# Fitting a nanobody to an OmpR/PhoB-type domain-containing protein

The surface this nanobody covers is mostly helical: the target's N-terminal tip, the helix that follows it, and a neighbouring helical stretch from near the other end of the chain. The target is an OmpR/PhoB-type domain-containing protein from an unclassified Mesorhizobium, and the sequence may be just one domain of it. All structures and binding effects here are computed, and none has been measured.

Target sequence: MPTPAEIRLIYLMGQLAHNQSIVSKQDILVGLLNHEGSPTTDAISLLASMHHTLQWTRQSLHEAEAVYRARYAE

Starting nanobody: EVQLLESGGGLVQPGGSLRLSCAASGFPFDFYLMSWVRQAPGKGPEWVSGIVIALGLIYYADSVKGRFTISRDNSKNTLYLQMNSLRAEDTAVYYCARSNFPDGRLVIDYRGQGTLVTVSS

This is the structural model for those sequences.
């Protein structure tokens, strides 16, 4: 049975993988719109929001890892 | 995209052993809770075992602890389930699954088509 700290780590690991994937896909879309000369404002705004979420996820995972390591050392 | 392919099922006598394999592709395998789930005839799905490779975490259902071992091949995205001391009640279709904890509960978002294990005297 996973502990609460393990549940949070597992969740955040999955979120990190997901958030990396959607950032990569959105970055490709912005590039395609630029190449076509299409409007990019909405796509760039969404990409910035995805980057903010990605940074929050990285920070949360770092914090969750620190909590887990403290409990593991016990 | 995401692909999960189970193999290694078959007919075996009680007390025997069998090794299941799951070939995974299309996603960062190491970062997910990868699980084995089984479904016996006429019953609902039962979670059996799970591993999170990036965290070095391994879990077993009480019904299989000490008999089953989950593992992986470091050189390929392949998950294994070594099943020892098999019993008739282990008869089921075994699925390899990608899972997560979106709300603190185990959720399965992808599984393969399964491999049949029959334990019969």

Numbering is sequential along each chain and follows no antibody scheme. Every swap is in the binder, and each variant is built on and compared with the template, the best design so far.

## CDR1 and CDR2 along the first helix

What happens with L to I at position 55 and L to F at position 57, both in CDR2?

Result: Predicted affinity is far lower. In the template, binder L55 rests against target L9, I10 and M13, and binder L57 against target E6. The variant cannot be placed reliably on the target. Either new shape could be a poor fit.

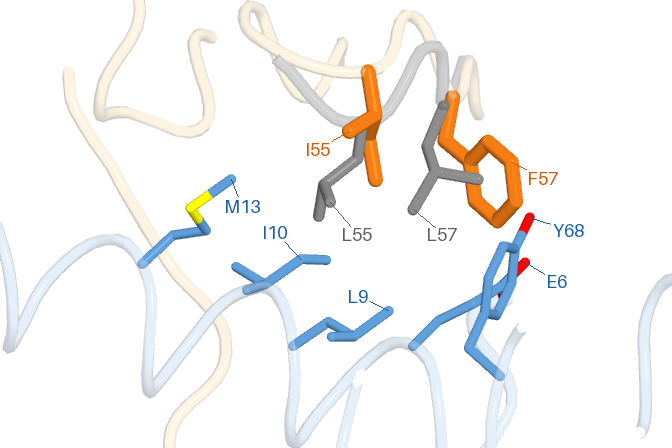
L to I at position 55 and L to F at position 57, overlaid on the template's pose, with old side chains gray, new ones orange, and target E6, L9, I10, M13 and Y68 blue. In every panel, a dashed line is a polar contact in that particular model; the discussion ignores those that don't recur across predictions.

How does Y to L at position 32, in CDR1, fare?

Result: This is a poorer predicted binder. Binder Y32 covers target G14 and A17, while the leucine variant has no dependable pose. Such small residues leave a flat patch on a helix, which probably suits a ring.

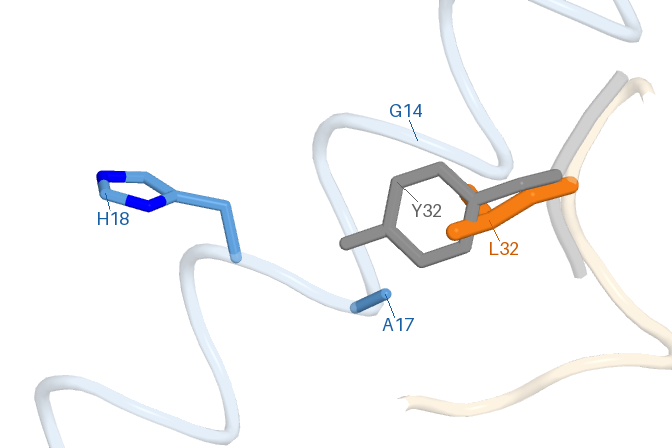
Y to L at position 32, beside target G14, A17 and H18.

What does Y to W at position 59, in CDR2, do?

Result: Predicted affinity is higher, and this variant becomes the template. Like the tyrosine, binder W59 touches target P2, E6 and I10 and hydrogen-bonds to E6, though it gives up target M1. Binder F101 picks up M1, and binder L57 gains target Y68. Meanwhile binder Y32 loses target G14, and binder V52 and L55 ease off target I10. The larger ring may seat the whole binder a little differently.

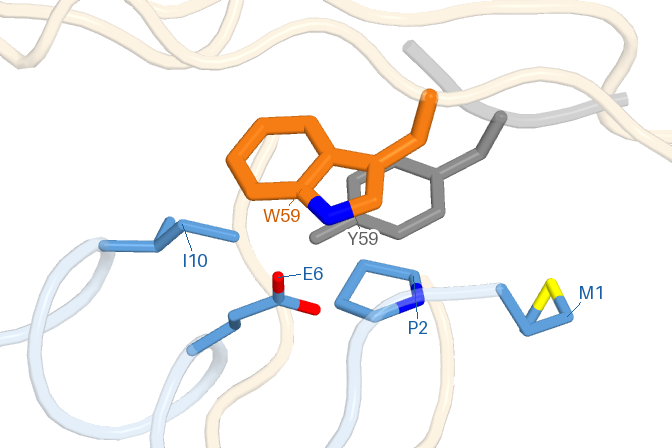
Y to W at position 59, with target M1, P2, E6 and I10.

## The three loops around target I7, I10 and M13

What follows from N to Y at position 100 with G to W at position 104, in CDR3?

Result: The pair is predicted to be very damaging. Binder N100 only grazes target I10 and Y11, as binder G104 does target I7. With both rings added, no reliable pose emerges, perhaps for lack of room.

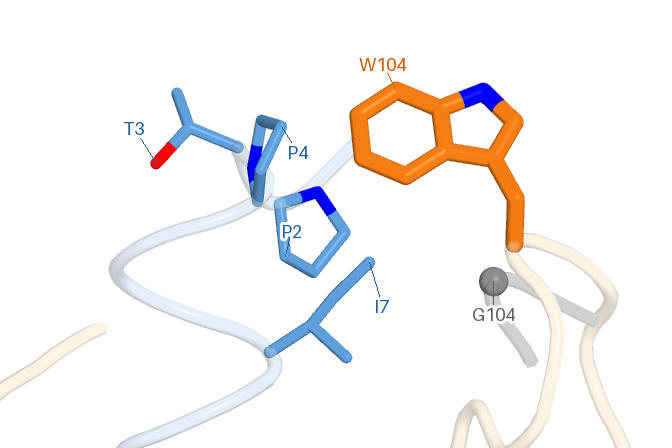
G to W at position 104, near target P2, T3, P4 and I7.

What about F to I at position 31, in CDR1, with W to Y at position 59?

Result: Predicted affinity is much lower. Binder F31 lies on target M13 and A17, and binder W59 on target P2, E6 and I10; the variant's contacts are uncertain. Returning to tyrosine undoes the earlier gain. The variant differs from the start only by I31, so its unsettled pose suggests that isoleucine also fits badly.

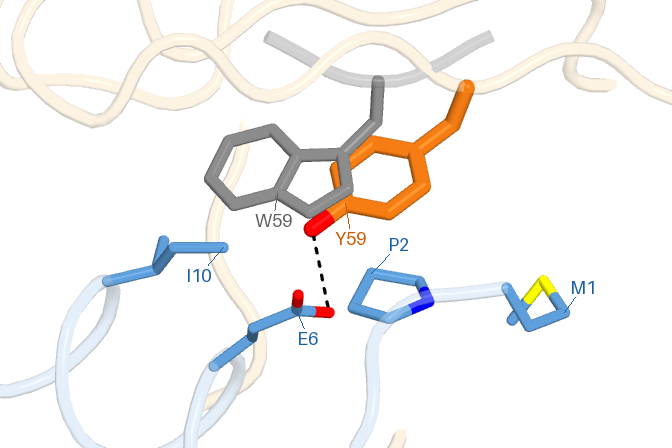
W to Y at position 59, among target M1, P2, E6 and I10.

How does G to N at position 104 do alone?

Result: It makes a far poorer predicted binder. The glycine merely brushes target I7, and the variant lacks a trustworthy pose, so contacts do not explain the loss. CDR3 may need a backbone bend that glycine makes easily.

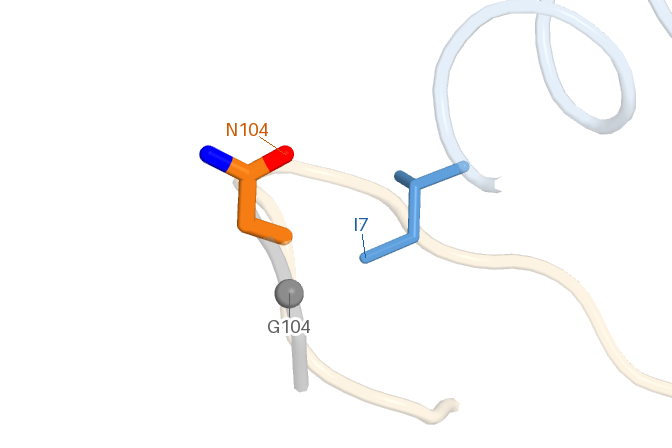
G to N at position 104, next to target I7.

What if CDR2 takes V to S at position 52 and L to Y at position 55?

Result: Predicted affinity drops sharply. Binder V52 skims target I10 and M13, while binder L55 nestles against target L9, M13 and E65. The variant's placement is unclear. Serine removes nonpolar surface and tyrosine adds bulk, and either might upset this largely hydrophobic patch.

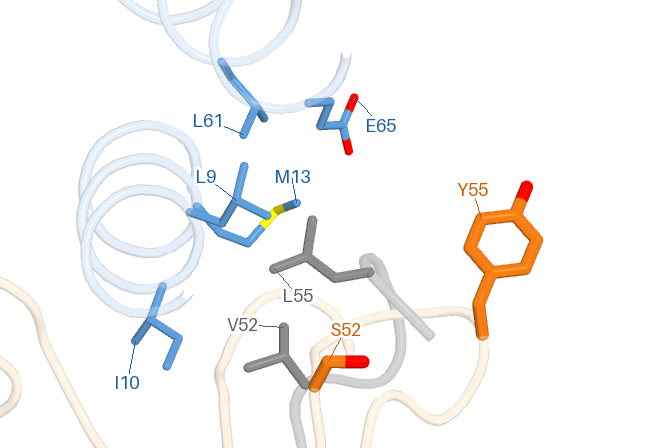
V to S at position 52 and L to Y at position 55, overlaid on the template's pose, with target L9, I10, M13, L61 and E65.

What is the effect of F to N at position 31?

Result: The swap is predicted to be highly damaging. Where phenylalanine presses on target M13 and A17, asparagine only grazes target M13 and G14, and binder A54 loses its hold on M13 too. A short polar amide seems a poor partner for these nonpolar side chains.

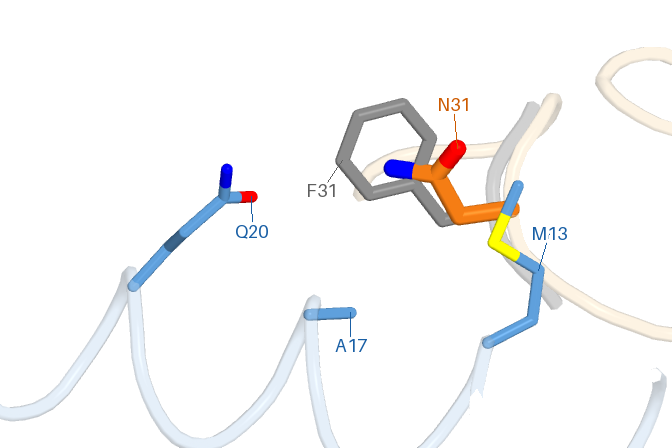
F to N at position 31, facing target M13, A17 and Q20.

## CDR3 and the target's N-terminal tip

What comes of R to K at position 105?

Result: It is predicted to be tolerated, with about the same affinity, and the template keeps arginine. Neither side chain makes lasting contact with the target, and both carry a positive charge.

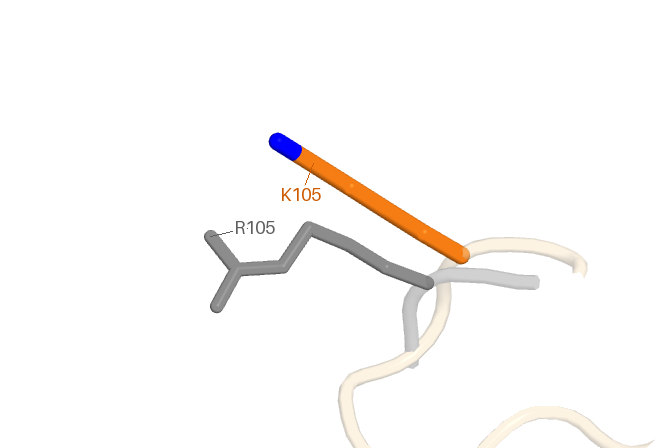
R to K at position 105, with no target residue close enough to draw.

How does F to I at position 101 fare?

Result: Predicted affinity is far lower. Binder F101 sits against target M1, P2 and I7, and the isoleucine variant finds no convincing pose. Both side chains are hydrophobic, so the ring's flat face or longer reach probably matters.

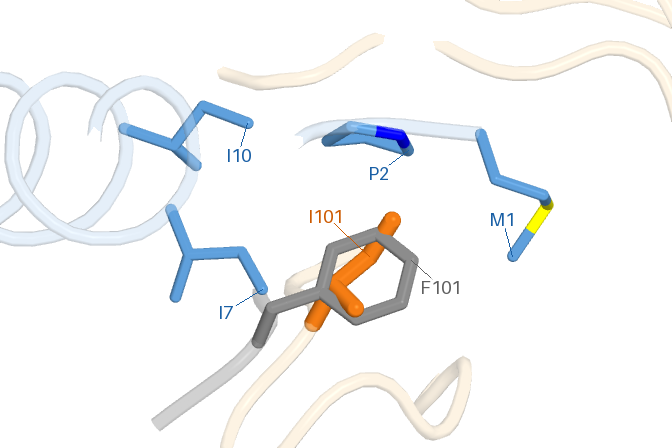
F to I at position 101, with target M1, P2, I7 and I10.

And F to W at position 101?

Result: This too is a much poorer predicted binder. No reliable arrangement replaces the contacts with target M1, P2 and I7. Tryptophan is aromatic, but its double ring may be too large for the space.

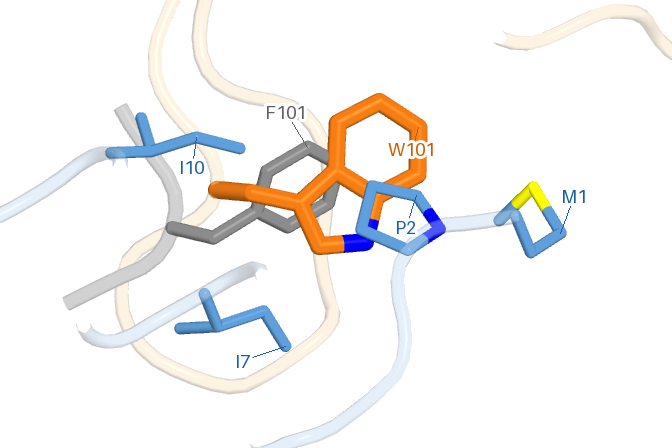
F to W at position 101, with target M1, P2, I7 and I10.

## The centre of the helix face and the CDR2 flank

What does L to I at position 33, in CDR1, change?

Result: Predicted affinity falls steeply. Binder L33 meets target I10 in the middle of the site, and the variant cannot be positioned with confidence. Isoleucine is the same size but branches nearer the backbone, which may disturb the local fit.

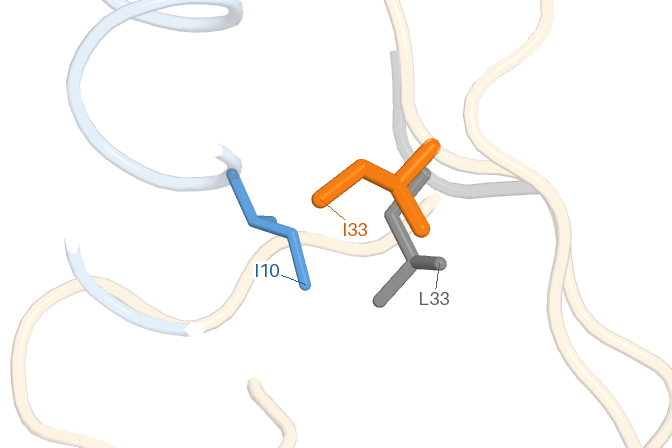
L to I at position 33, overlaid on the template's pose beside target I10.

What happens with L to A at position 57?

Result: The variant is a far poorer predicted binder. Binder L57 leans on target Y68, in the second helical stretch. The new pose is uncertain, but alanine is probably too short to reach that ring.

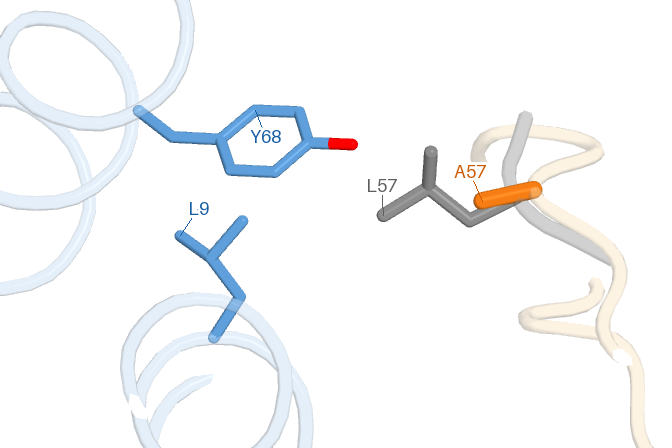
L to A at position 57, overlaid on the template's pose near target L9 and Y68.

How about W to K at position 59?

Result: This is predicted to be severely damaging. Lysine could in principle pair with target E6, yet no dependable pose appears. A flexible charged chain likely cannot replace a ring that both bonds to E6 and covers target P2 and I10.

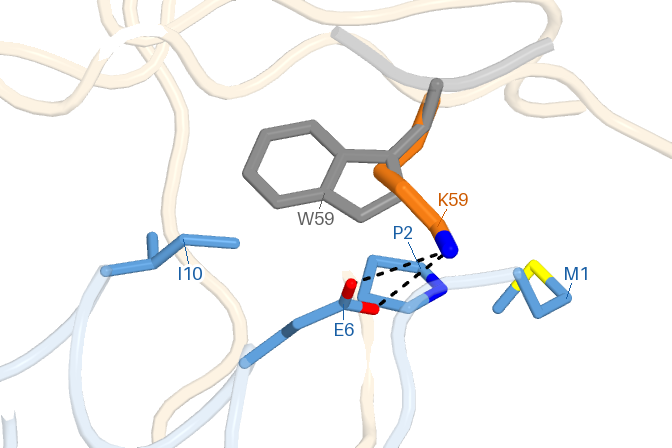
W to K at position 59, with target M1, P2, E6 and I10.

## The two ends of the site

What follows from F to M at position 31 with P to Y at position 102, in CDR3?

Result: The pair is predicted to be advantageous, and both swaps join W59 in the template. Binder M31 keeps target M13 and A17 and adds L16. Binder Y32 regains target G14, and binder F101 regains target I10. Position 102 has no stable target contact before or after. Flexible methionine may follow the helix more closely, or tyrosine may reshape CDR3; neither swap is tested alone.

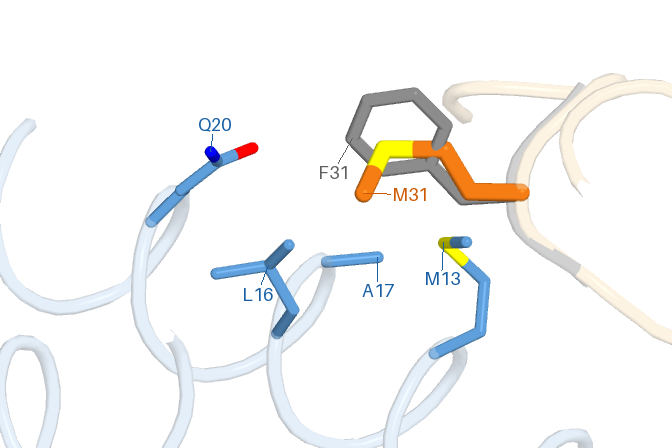
F to M at position 31, facing target M13, L16, A17 and Q20.

What if W to Y at position 59 comes with F to Y at position 101?

Result: Predicted affinity is about unchanged, and the template stays. Binder Y59 keeps the tryptophan's contacts, including the hydrogen bond to target E6, and adds target M1. Binder Y101 holds target P2, I7 and I10 but loses M1, as does binder W47 in the framework. Binder V52 gains target I10, and binder L57 gains target E6. These gains and losses may cancel.

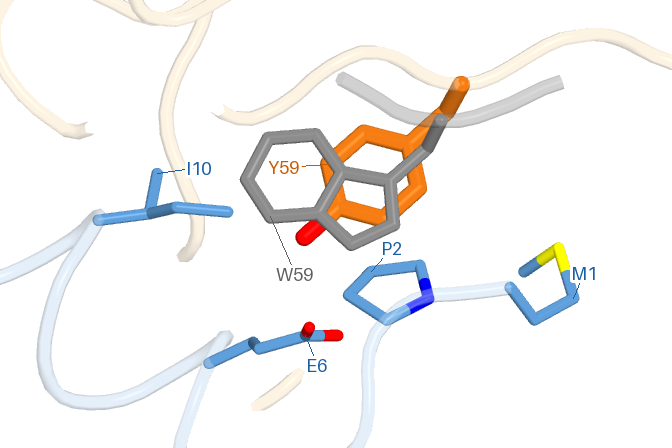
W to Y at position 59, beside target M1, P2, E6 and I10.

What does F to L at position 101 do?

Result: Predicted affinity is much lower. In this template binder F101 spans target M1, P2, I7 and I10, whereas the leucine variant has no settled placement. As with isoleucine, a nonpolar chain seems unable to stand in for the ring.

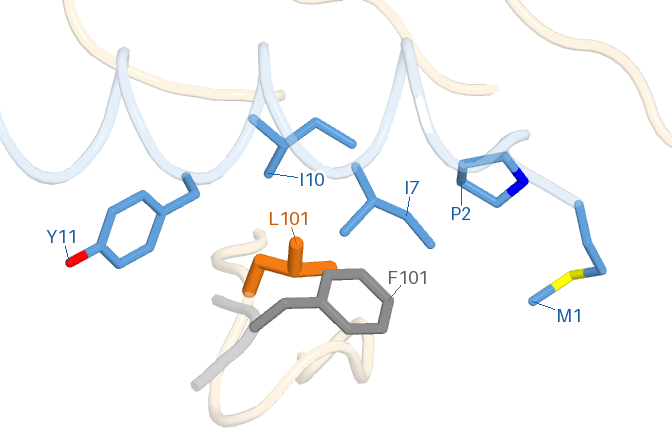
F to L at position 101, with target M1, P2, I7, I10 and Y11.

How does M to N at position 31 fare alongside F to Y at position 101?

Result: The variant is a poorer predicted binder. Binder N31 retains target M13 but loses L16 and A17, and binder Y101 keeps target P2, I7 and I10 without M1. Asparagine is the likelier cause, given its earlier effect alone, though this pair cannot separate the two.

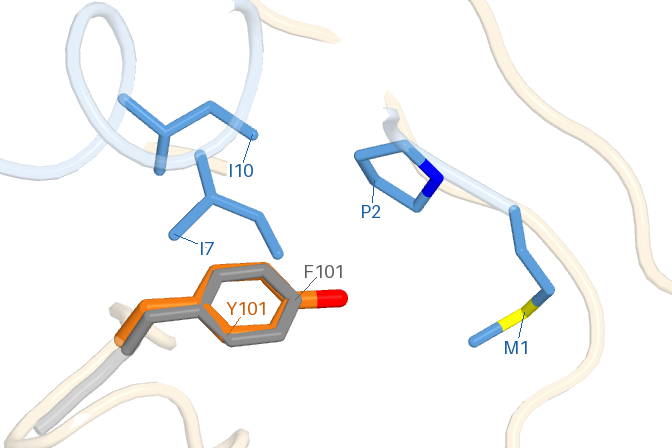
F to Y at position 101, with target M1, P2, I7 and I10.

## The whole interface

The best design carries F to M at position 31, Y to W at position 59 and P to Y at position 102. It is a far better predicted binder than the start, and its interface is modelled with moderate confidence.

Final sequence: EVQLLESGGGLVQPGGSLRLSCAASGFPFDMYLMSWVRQAPGKGPEWVSGIVIALGLIWYADSVKGRFTISRDNSKNTLYLQMNSLRAEDTAVYYCARSNFYDGRLVIDYRGQGTLVTVSS

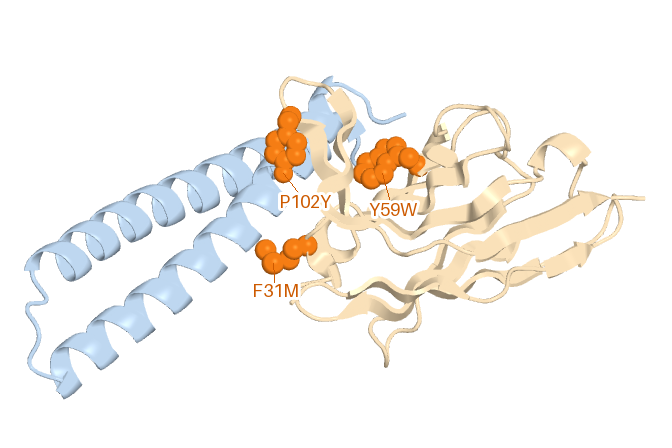
The final complex, with the target pale blue, the binder pale orange and the side chains that differ from the start as orange spheres.

The predictions favor a closely fitted, mostly nonpolar binder surface. In CDR1, that means methionine at 31 (tested only alongside Y102) against target M13, L16 and A17, tyrosine at 32 over target G14 and A17, and leucine at 33 on target I10. In CDR2, binder A54 touches target M13, and leucines at 55 and 57 extend to target E65 and Y68, with a backbone hydrogen bond between binder L55 and target R69.

Near the target's N-terminus, the predictions favor two aromatic residues. Position 59 suits one that can hydrogen-bond to target E6, with tryptophan ahead of tyrosine when compared alone. Position 101 suits a single ring: phenylalanine, or tyrosine at least in company with Y59.

They argue against asparagine or isoleucine at 31, leucine at 32, isoleucine at 33, alanine at 57, lysine at 59, leucine, isoleucine or tryptophan at 101, and replacing the glycine at 104. On this surface, hydrophobicity alone appears insufficient, and each side chain also needs a matching shape.